Mutating a helical minibinder against a bacterial ferredoxin

The starting design was a 94-residue minibinder that rested its first and third helices against a bacterial ferredoxin, on a surface made mostly of loops. All the structures and binding effects described here were predicted by computation, and none was measured.

Target sequence: MPRLEVEGAGVFDVEEGKRLVLAIEEDAGVDILHRCGSYAKCTTCRVEFLEGEPEKMTKAELEVLKKRNLLGQVRLSCQVLCDHDMKVRVLMTVSSTGLDGPGPKPKPEITPEPEWVEKPGS

Starting binder sequence: NIMRYYRKADRVMDKYLDESAAVFNNMNPARRAERAFKRIVRKARRDFKKVRREARKAGFLTKDLRKTIIDSYLAVRDQAKIDLKAVEIREANQ

Here is the predicted structure of the unmutated complex.
């Protein structure tokens, strides 16, 4: 089982292939934001990788990060699968932002249908 | 059919998230950016209300569609709040 460390919350054994945004919310108990419902249309599910940043990303993730000049600074947890050991810092939560909720529950599979590309500059 | 209204809500959300990204990227002063984000949120609210009214008149305003419209609006509103905060921090660090 892949190990997921969430800074400030602990270390968890998570199901192979579980969507990272769901592992953060369900396994780590962190109130991470996902306001667009995890369709890579917003950037509220952003995390910083401290260890194990994947070398691939979905095209949807790439495009929205480029659009907001965030590429190379953050990743979108809704577009990452727990298929190896990772350590992340959650950047936006309900509690830290004072919003009224995290957003619609993410589906277990990546949405939109993923097209995997290499992370630019790797 | 009902999918027409889900697609309309999705298009409104995409439009205003794109406008919000453009405001963020323009390097405007925070006061100007704040006015622009407020205008985006106001326009988004208006356009989502229109989708809701059209769906209601057509008899398709289910509980799930209503929730989808609200969530789509909140995505625009909350992204604009985050973008404004980022602009304010960027200006303070200049």
């Amino acid at each position: 089982m892949p190990r997921l460390e969430v800074e400030g919350a602990g270390v968890f054994d998570v199901e192979e292939g579980k969507r990272l945004v769901l592992a953060i919310e369900e396994d780590a108990g962190v109130d991470i934001l996902h306001r667009c419902g995890s369709y890579a249309k917003c950037t509220t599910c952003r995390v910083e990788f401290l260890e194990g940043e994947p070398e691939k990303m979905t095209k949807a993730e790439l495009e929205v990060l480029k659009k907001r000049n965030l590429l190379g600074q953050v990743r979108l947890s809704c577009q990452v699968l727990c298929d190896h050991d990772m350590k992340v810092r959650v950047l936006m939560t309900v509690s830290s932002t004072g919003l009224d909720g995290p957003g619609p529950k993410p589906k277990p599979e990546i949405t939109p249908e993923p097209e995997w590309v290499e992370k630019p500059g790797s | 059919n009902i999918m027409r209204y889900y697609r309309k809500a999705d298009r409104v959300m995409d439009k205003y998230l794109d406008e919000s990204a453009a405001v963020f990227n323009n390097m405007n002063p925070a006061r100007r950016a704040e006015r622009a984000f407020k205008r985006i949120v106001r326009k988004a609210r208006r356009d989502f209300k229109k989708v809701r009214r059209e769906a209601r008149k057509a008899g398709f305003l289910t509980k799930d569609l209503r929730k989808t419209i609200i969530d789509s609006y909140l995505a625009v509103r909350d992204q604009a709040k985050i973008d404004l905060k980022a602009v304010e921090i960027r200006e303070a660090n200049q």

On helix 1, the binder's Asp10 and Asp14 formed salt bridges with target Lys41, and its Asp18 paired with target Lys67. On helix 3, its Asp78 and Asp83 paired with target Arg35 and Arg68, respectively. Packing contacts and hydrogen bonds filled in around these charges. Each trial mutated the best design so far, called the parent sequence.

The first trial, E34R, reversed a charge on helix 2, where Glu34 had no lasting contact with the target. Predicted binding stayed about the same. The arginine did not engage the target either, which probably explains why, and the mutation was dropped.

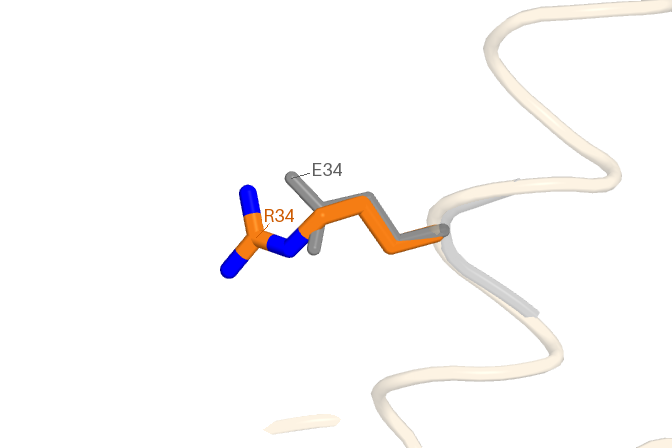
E34R is shown with the old side chain in gray and the new one in orange; target residues, blue in these close-ups, are too distant to appear here. Throughout, dashed lines are the polar contacts of just the one model drawn; some don't hold up in repeat predictions, and the text doesn't count them.

F60L replaced Phe60, a binder loop residue that also lay off the interface. It made no appreciable difference to predicted binding. Leucine likewise stayed clear of the target, and the parent sequence was retained.

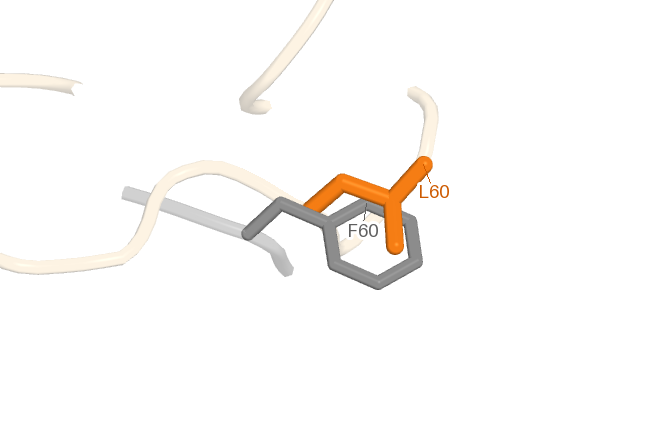
The F60L site, with no target residue near enough to draw.

Next came A75Q+K81V on helix 3. Ala75 had rested against target Arg35, while Lys81 had only grazed target Leu99. The pair was predicted to diminish binding sharply, and the binder could no longer be placed reliably on the target. Glutamine may have been too large for the alanine's space, but this trial could not separate the two mutations.

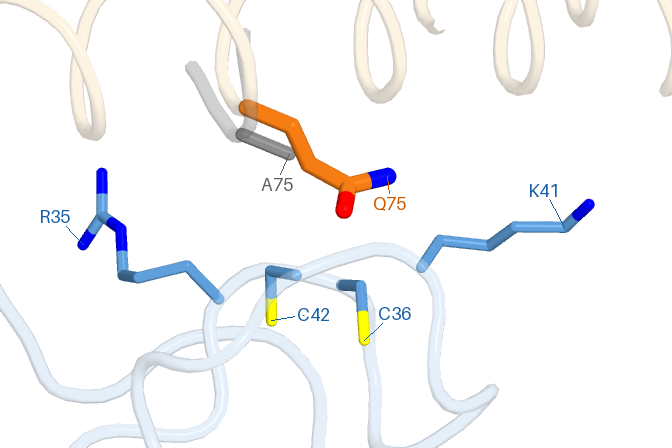
A75Q beside target Arg35, Cys36, Lys41 and Cys42.

A75V changed only the alanine next to target Arg35, giving it a branched, nonpolar side chain. This was predicted to diminish binding. Val75 touched target Cys36 instead, while binder Lys81 settled against target Leu99 and binder Asp71 lost contact with target Pro104. Changes so far along the helix suggest that it shifted to accommodate the added bulk.

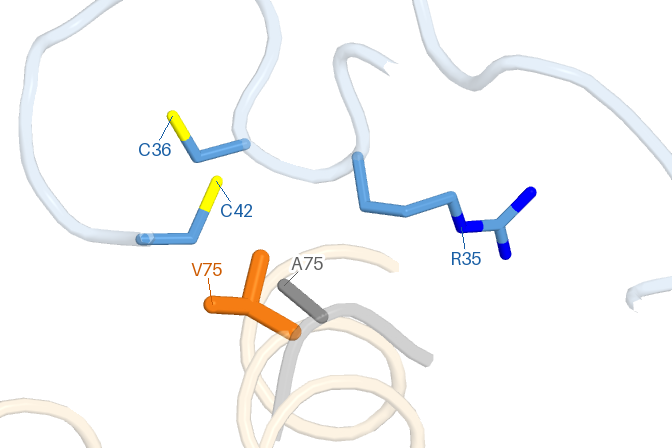
A75V with target Arg35, Cys36 and Cys42.

A75E put a negative charge where the same alanine had met the positive Arg35 of the target. Predicted binding fell steeply, and no dependable bound arrangement emerged. Opposite charges pair well only when there is room for them to line up, and glutamate may simply not have fitted.

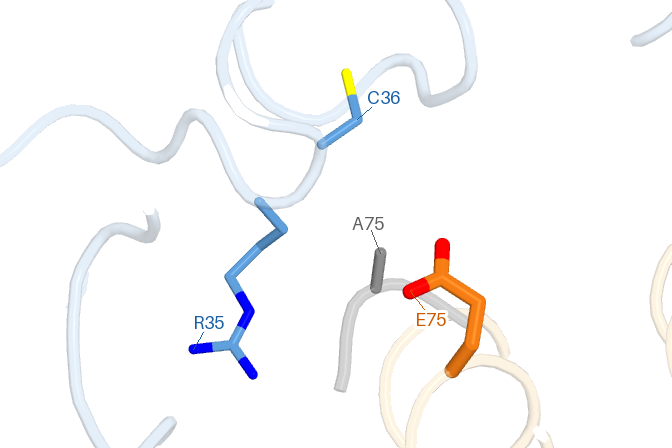
A75E near target Arg35 and Cys36.

M13W+D78L altered both contacting helices. Met13 had brushed target Lys41. Asp78 had lain against target Arg35 and Leu99, forming a salt bridge with the arginine while sitting near the like charge of target Asp100. The combination was predicted to diminish binding greatly and gave no trustworthy complex to inspect. Losing the salt bridge, adding a bulky tryptophan, or both could have been responsible.

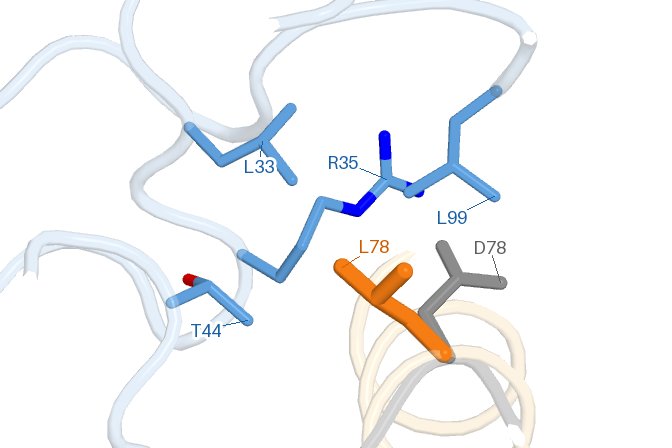
D78L, overlaid on the parent's pose, among target Leu33, Arg35, Thr44 and Leu99.

With A75M, a long, flexible side chain replaced the methyl group that touched target Arg35. The result was a large drop in predicted binding. Met75 reached target Arg35, Cys36 and Cys42, but packing was lost between binder Leu17 and target Lys41, and between binder Asp78 and target Arg35. Like the other enlargements of Ala75, this pointed to a tight space, where extra local contact may come at the expense of the wider fit.

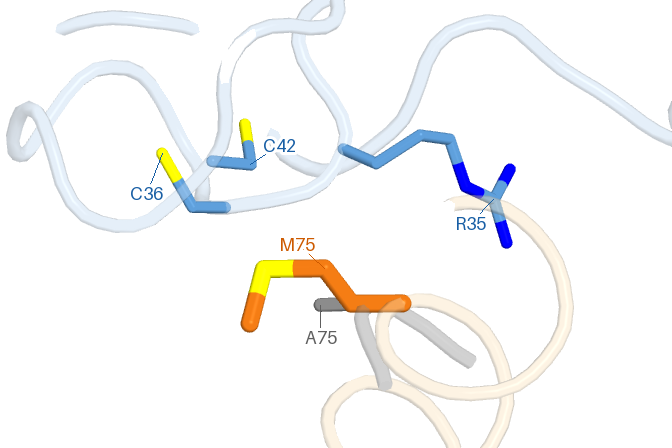
A75M alongside target Arg35, Cys36 and Cys42.

In L17D+D83Y, both original residues had engaged target Arg68, Leu17 through a backbone hydrogen bond and Asp83 through a salt bridge. Leu17 had also leaned on target Lys41. Together the mutations were predicted to diminish binding severely, leaving the binder's placement uncertain. Removing a nonpolar contact and a charge pair at once was plausibly costly, though the share of each is unknown.

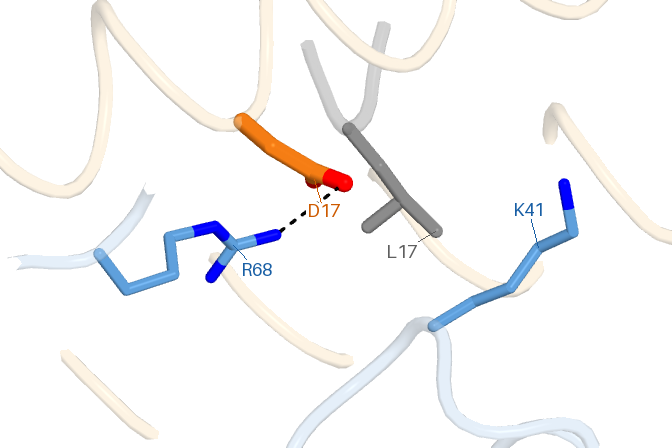
L17D with target Lys41 and Arg68.

D71I made a nonpolar residue of Asp71, which sat against target Pro104. It was predicted to diminish binding. Ile71 still met the proline, but binder Ala75 lost its contact with target Arg35, and binder Asp78 drew away from target Asp100. A small displacement of helix 3 may have outweighed any relief from separating those like charges.

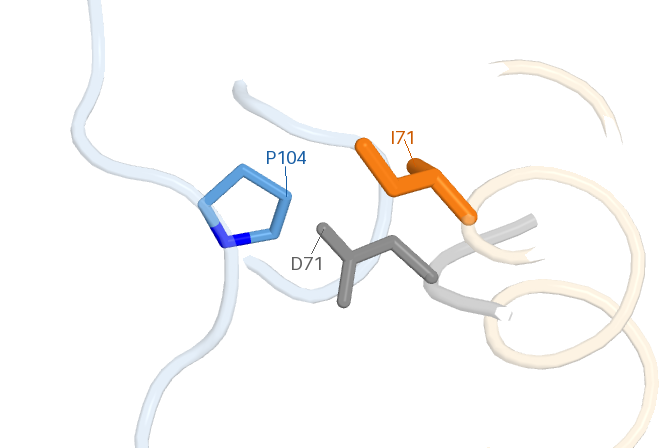
D71I next to target Pro104.

The trial of D18F+I82K removed one charge and introduced another. Asp18 had packed and formed a salt bridge with target Lys67, and Ile82 had nestled against target Thr44 and Met92. Predicted binding was far weaker, with no well-defined complex. The phenylalanine could not supply the salt bridge, and the lysine brought positive charge to a packing site near target Arg46. Either might account for the loss.

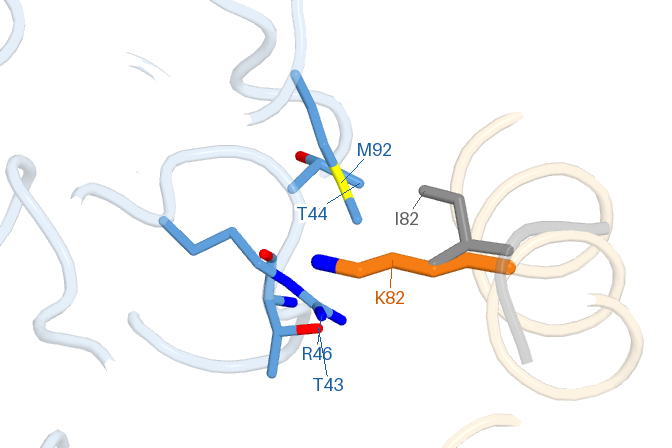
I82K, overlaid on the parent's pose, with target Thr43, Thr44, Arg46 and Met92.

A21L enlarged a helix 1 alanine tucked against target Lys67 and Arg68. The mutation was predicted to diminish binding. Leu21 kept only the Arg68 contact. Binder Lys81 and Ile82 gained packing with target Leu99, but hydrogen bonds disappeared from binder Asn25 to the backbone of target Lys67 and from binder Gln79 to target Thr43. The leucine probably nudged these polar groups out of alignment.

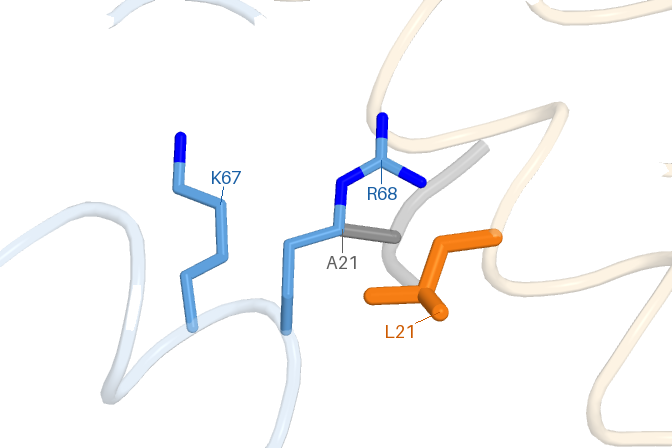
A21L facing target Lys67 and Arg68.

F24I, still made on the starting design, exchanged an aromatic ring at the fringe of target Arg68 for a smaller, branched side chain. It was predicted to boost binding, and the variant became the parent sequence. Ile24 touched the arginine just as lightly, so the contacts did not explain the gain.

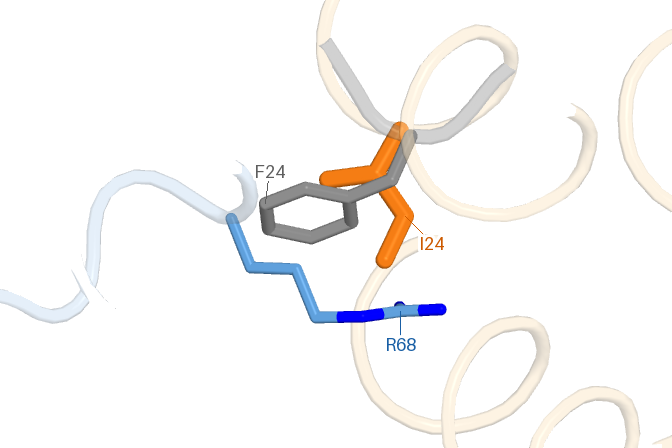
F24I near target Arg68.

On this new parent, Q79E turned an amide into an acid of similar shape. Gln79 had hydrogen-bonded to the backbone and side chain of target Thr43 and rested on target Arg68. The change was predicted to diminish binding, even though Glu79 kept those interactions and added packing with target Cys42 and a salt bridge to Arg68. The contacts alone did not account for this. One possibility is that stripping water from a charged group cost more than the salt bridge returned.

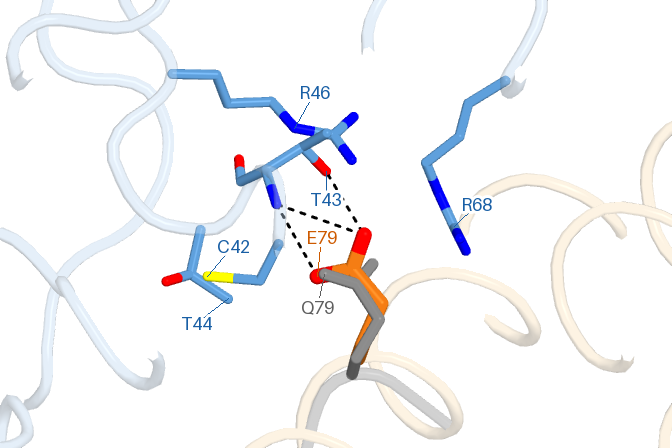
Q79E among target Cys42, Thr43, Thr44, Arg46 and Arg68.

L17M revisited the leucine that lay against target Lys41 and made a backbone hydrogen bond to target Arg68. Methionine was predicted to boost binding. It preserved both interactions and also reached target Cys42, probably because an unbranched, flexible chain could extend farther along the loop. L17M joined F24I in the parent sequence.

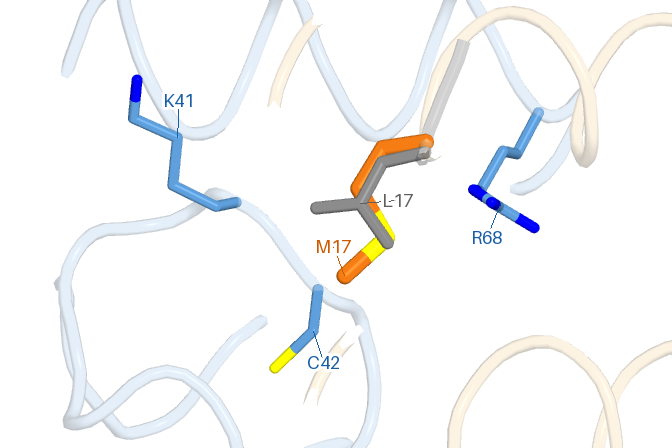
L17M with target Lys41, Cys42 and Arg68.

D14L+A75G followed. Asp14 had both packed against target Lys41 and paired with its charge, and in this parent Ala75 touched target Cys36. The double mutation was predicted to diminish binding strongly. Leu14 kept the packing without the salt bridge, Gly75 only skimmed target Arg35, and binder Met13 picked up a contact with Cys36. The missing charge pair, the lost methyl group and glycine's tendency to loosen helices could all have contributed.

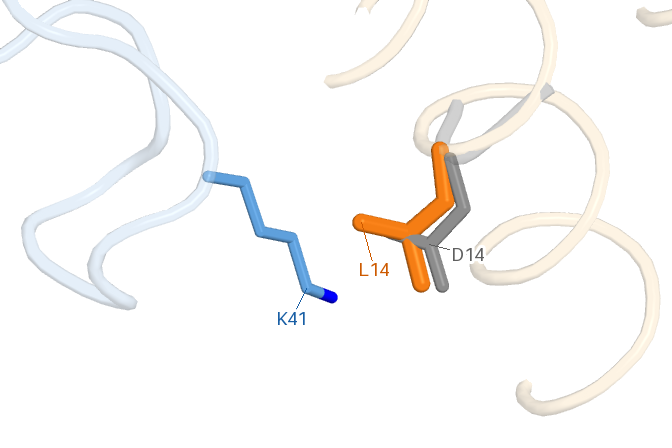
D14L beside target Lys41.

S20D+A86E added an acid to each contacting helix. Ser20 had made only glancing contact with target Arg68, and Ala86 had no consistent partner. The pair was predicted to boost binding and was carried forward. Asp20 formed a salt bridge with target Arg68 and Glu86 with target Arg46, which binder Asp83 now engaged as well. Better charge matching around these arginines is the likely reason, although neither mutation was tested alone.

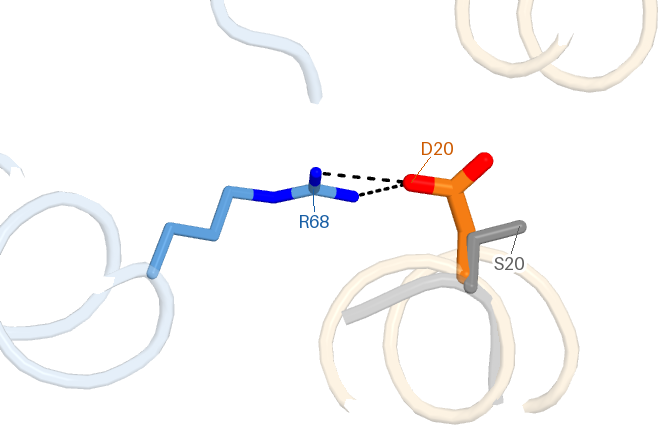
S20D next to target Arg68.

The best design overall was L17M+S20D+F24I+A86E. It had a confidently modelled interface and was predicted to bind far better than the starting design.

Final binder sequence: NIMRYYRKADRVMDKYMDEDAAVINNMNPARRAERAFKRIVRKARRDFKKVRREARKAGFLTKDLRKTIIDSYLAVRDQAKIDLKEVEIREANQ

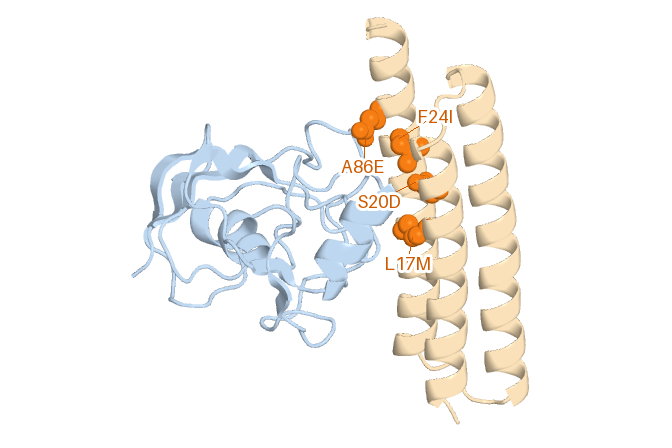
The whole final complex, with the target in pale blue, the binder in pale orange and the side chains that differ from the start as orange spheres.

For this target, the predictions favored acidic side chains facing its lysines and arginines. Binder Asp10 and Asp14 served target Lys41, Asp18 served target Lys67, and Asp78 served target Arg35, while binder Asp20, Asp83 and Glu86 covered target Arg68 and Arg46 between them. Binder Arg77 supplied the reverse pairing with target Asp100. Among these charges, the preferred binder had a flexible nonpolar methionine at 17, isoleucines at 24 and 82, and neutral hydrogen-bonding amides at 25 and 79.

The predictions also favored keeping alanine at binder positions 21 and 75, where every larger residue tried fared worse. They argued against glutamate at 75 or 79, despite the nearby target arginines, and against isoleucine in place of binder Asp71. Every variant that gave up a salt-bridging aspartate was predicted to bind much more weakly, though each carried a second mutation. The favored approach was to preserve the close-fitting center and add acids at its margins, within reach of a target arginine.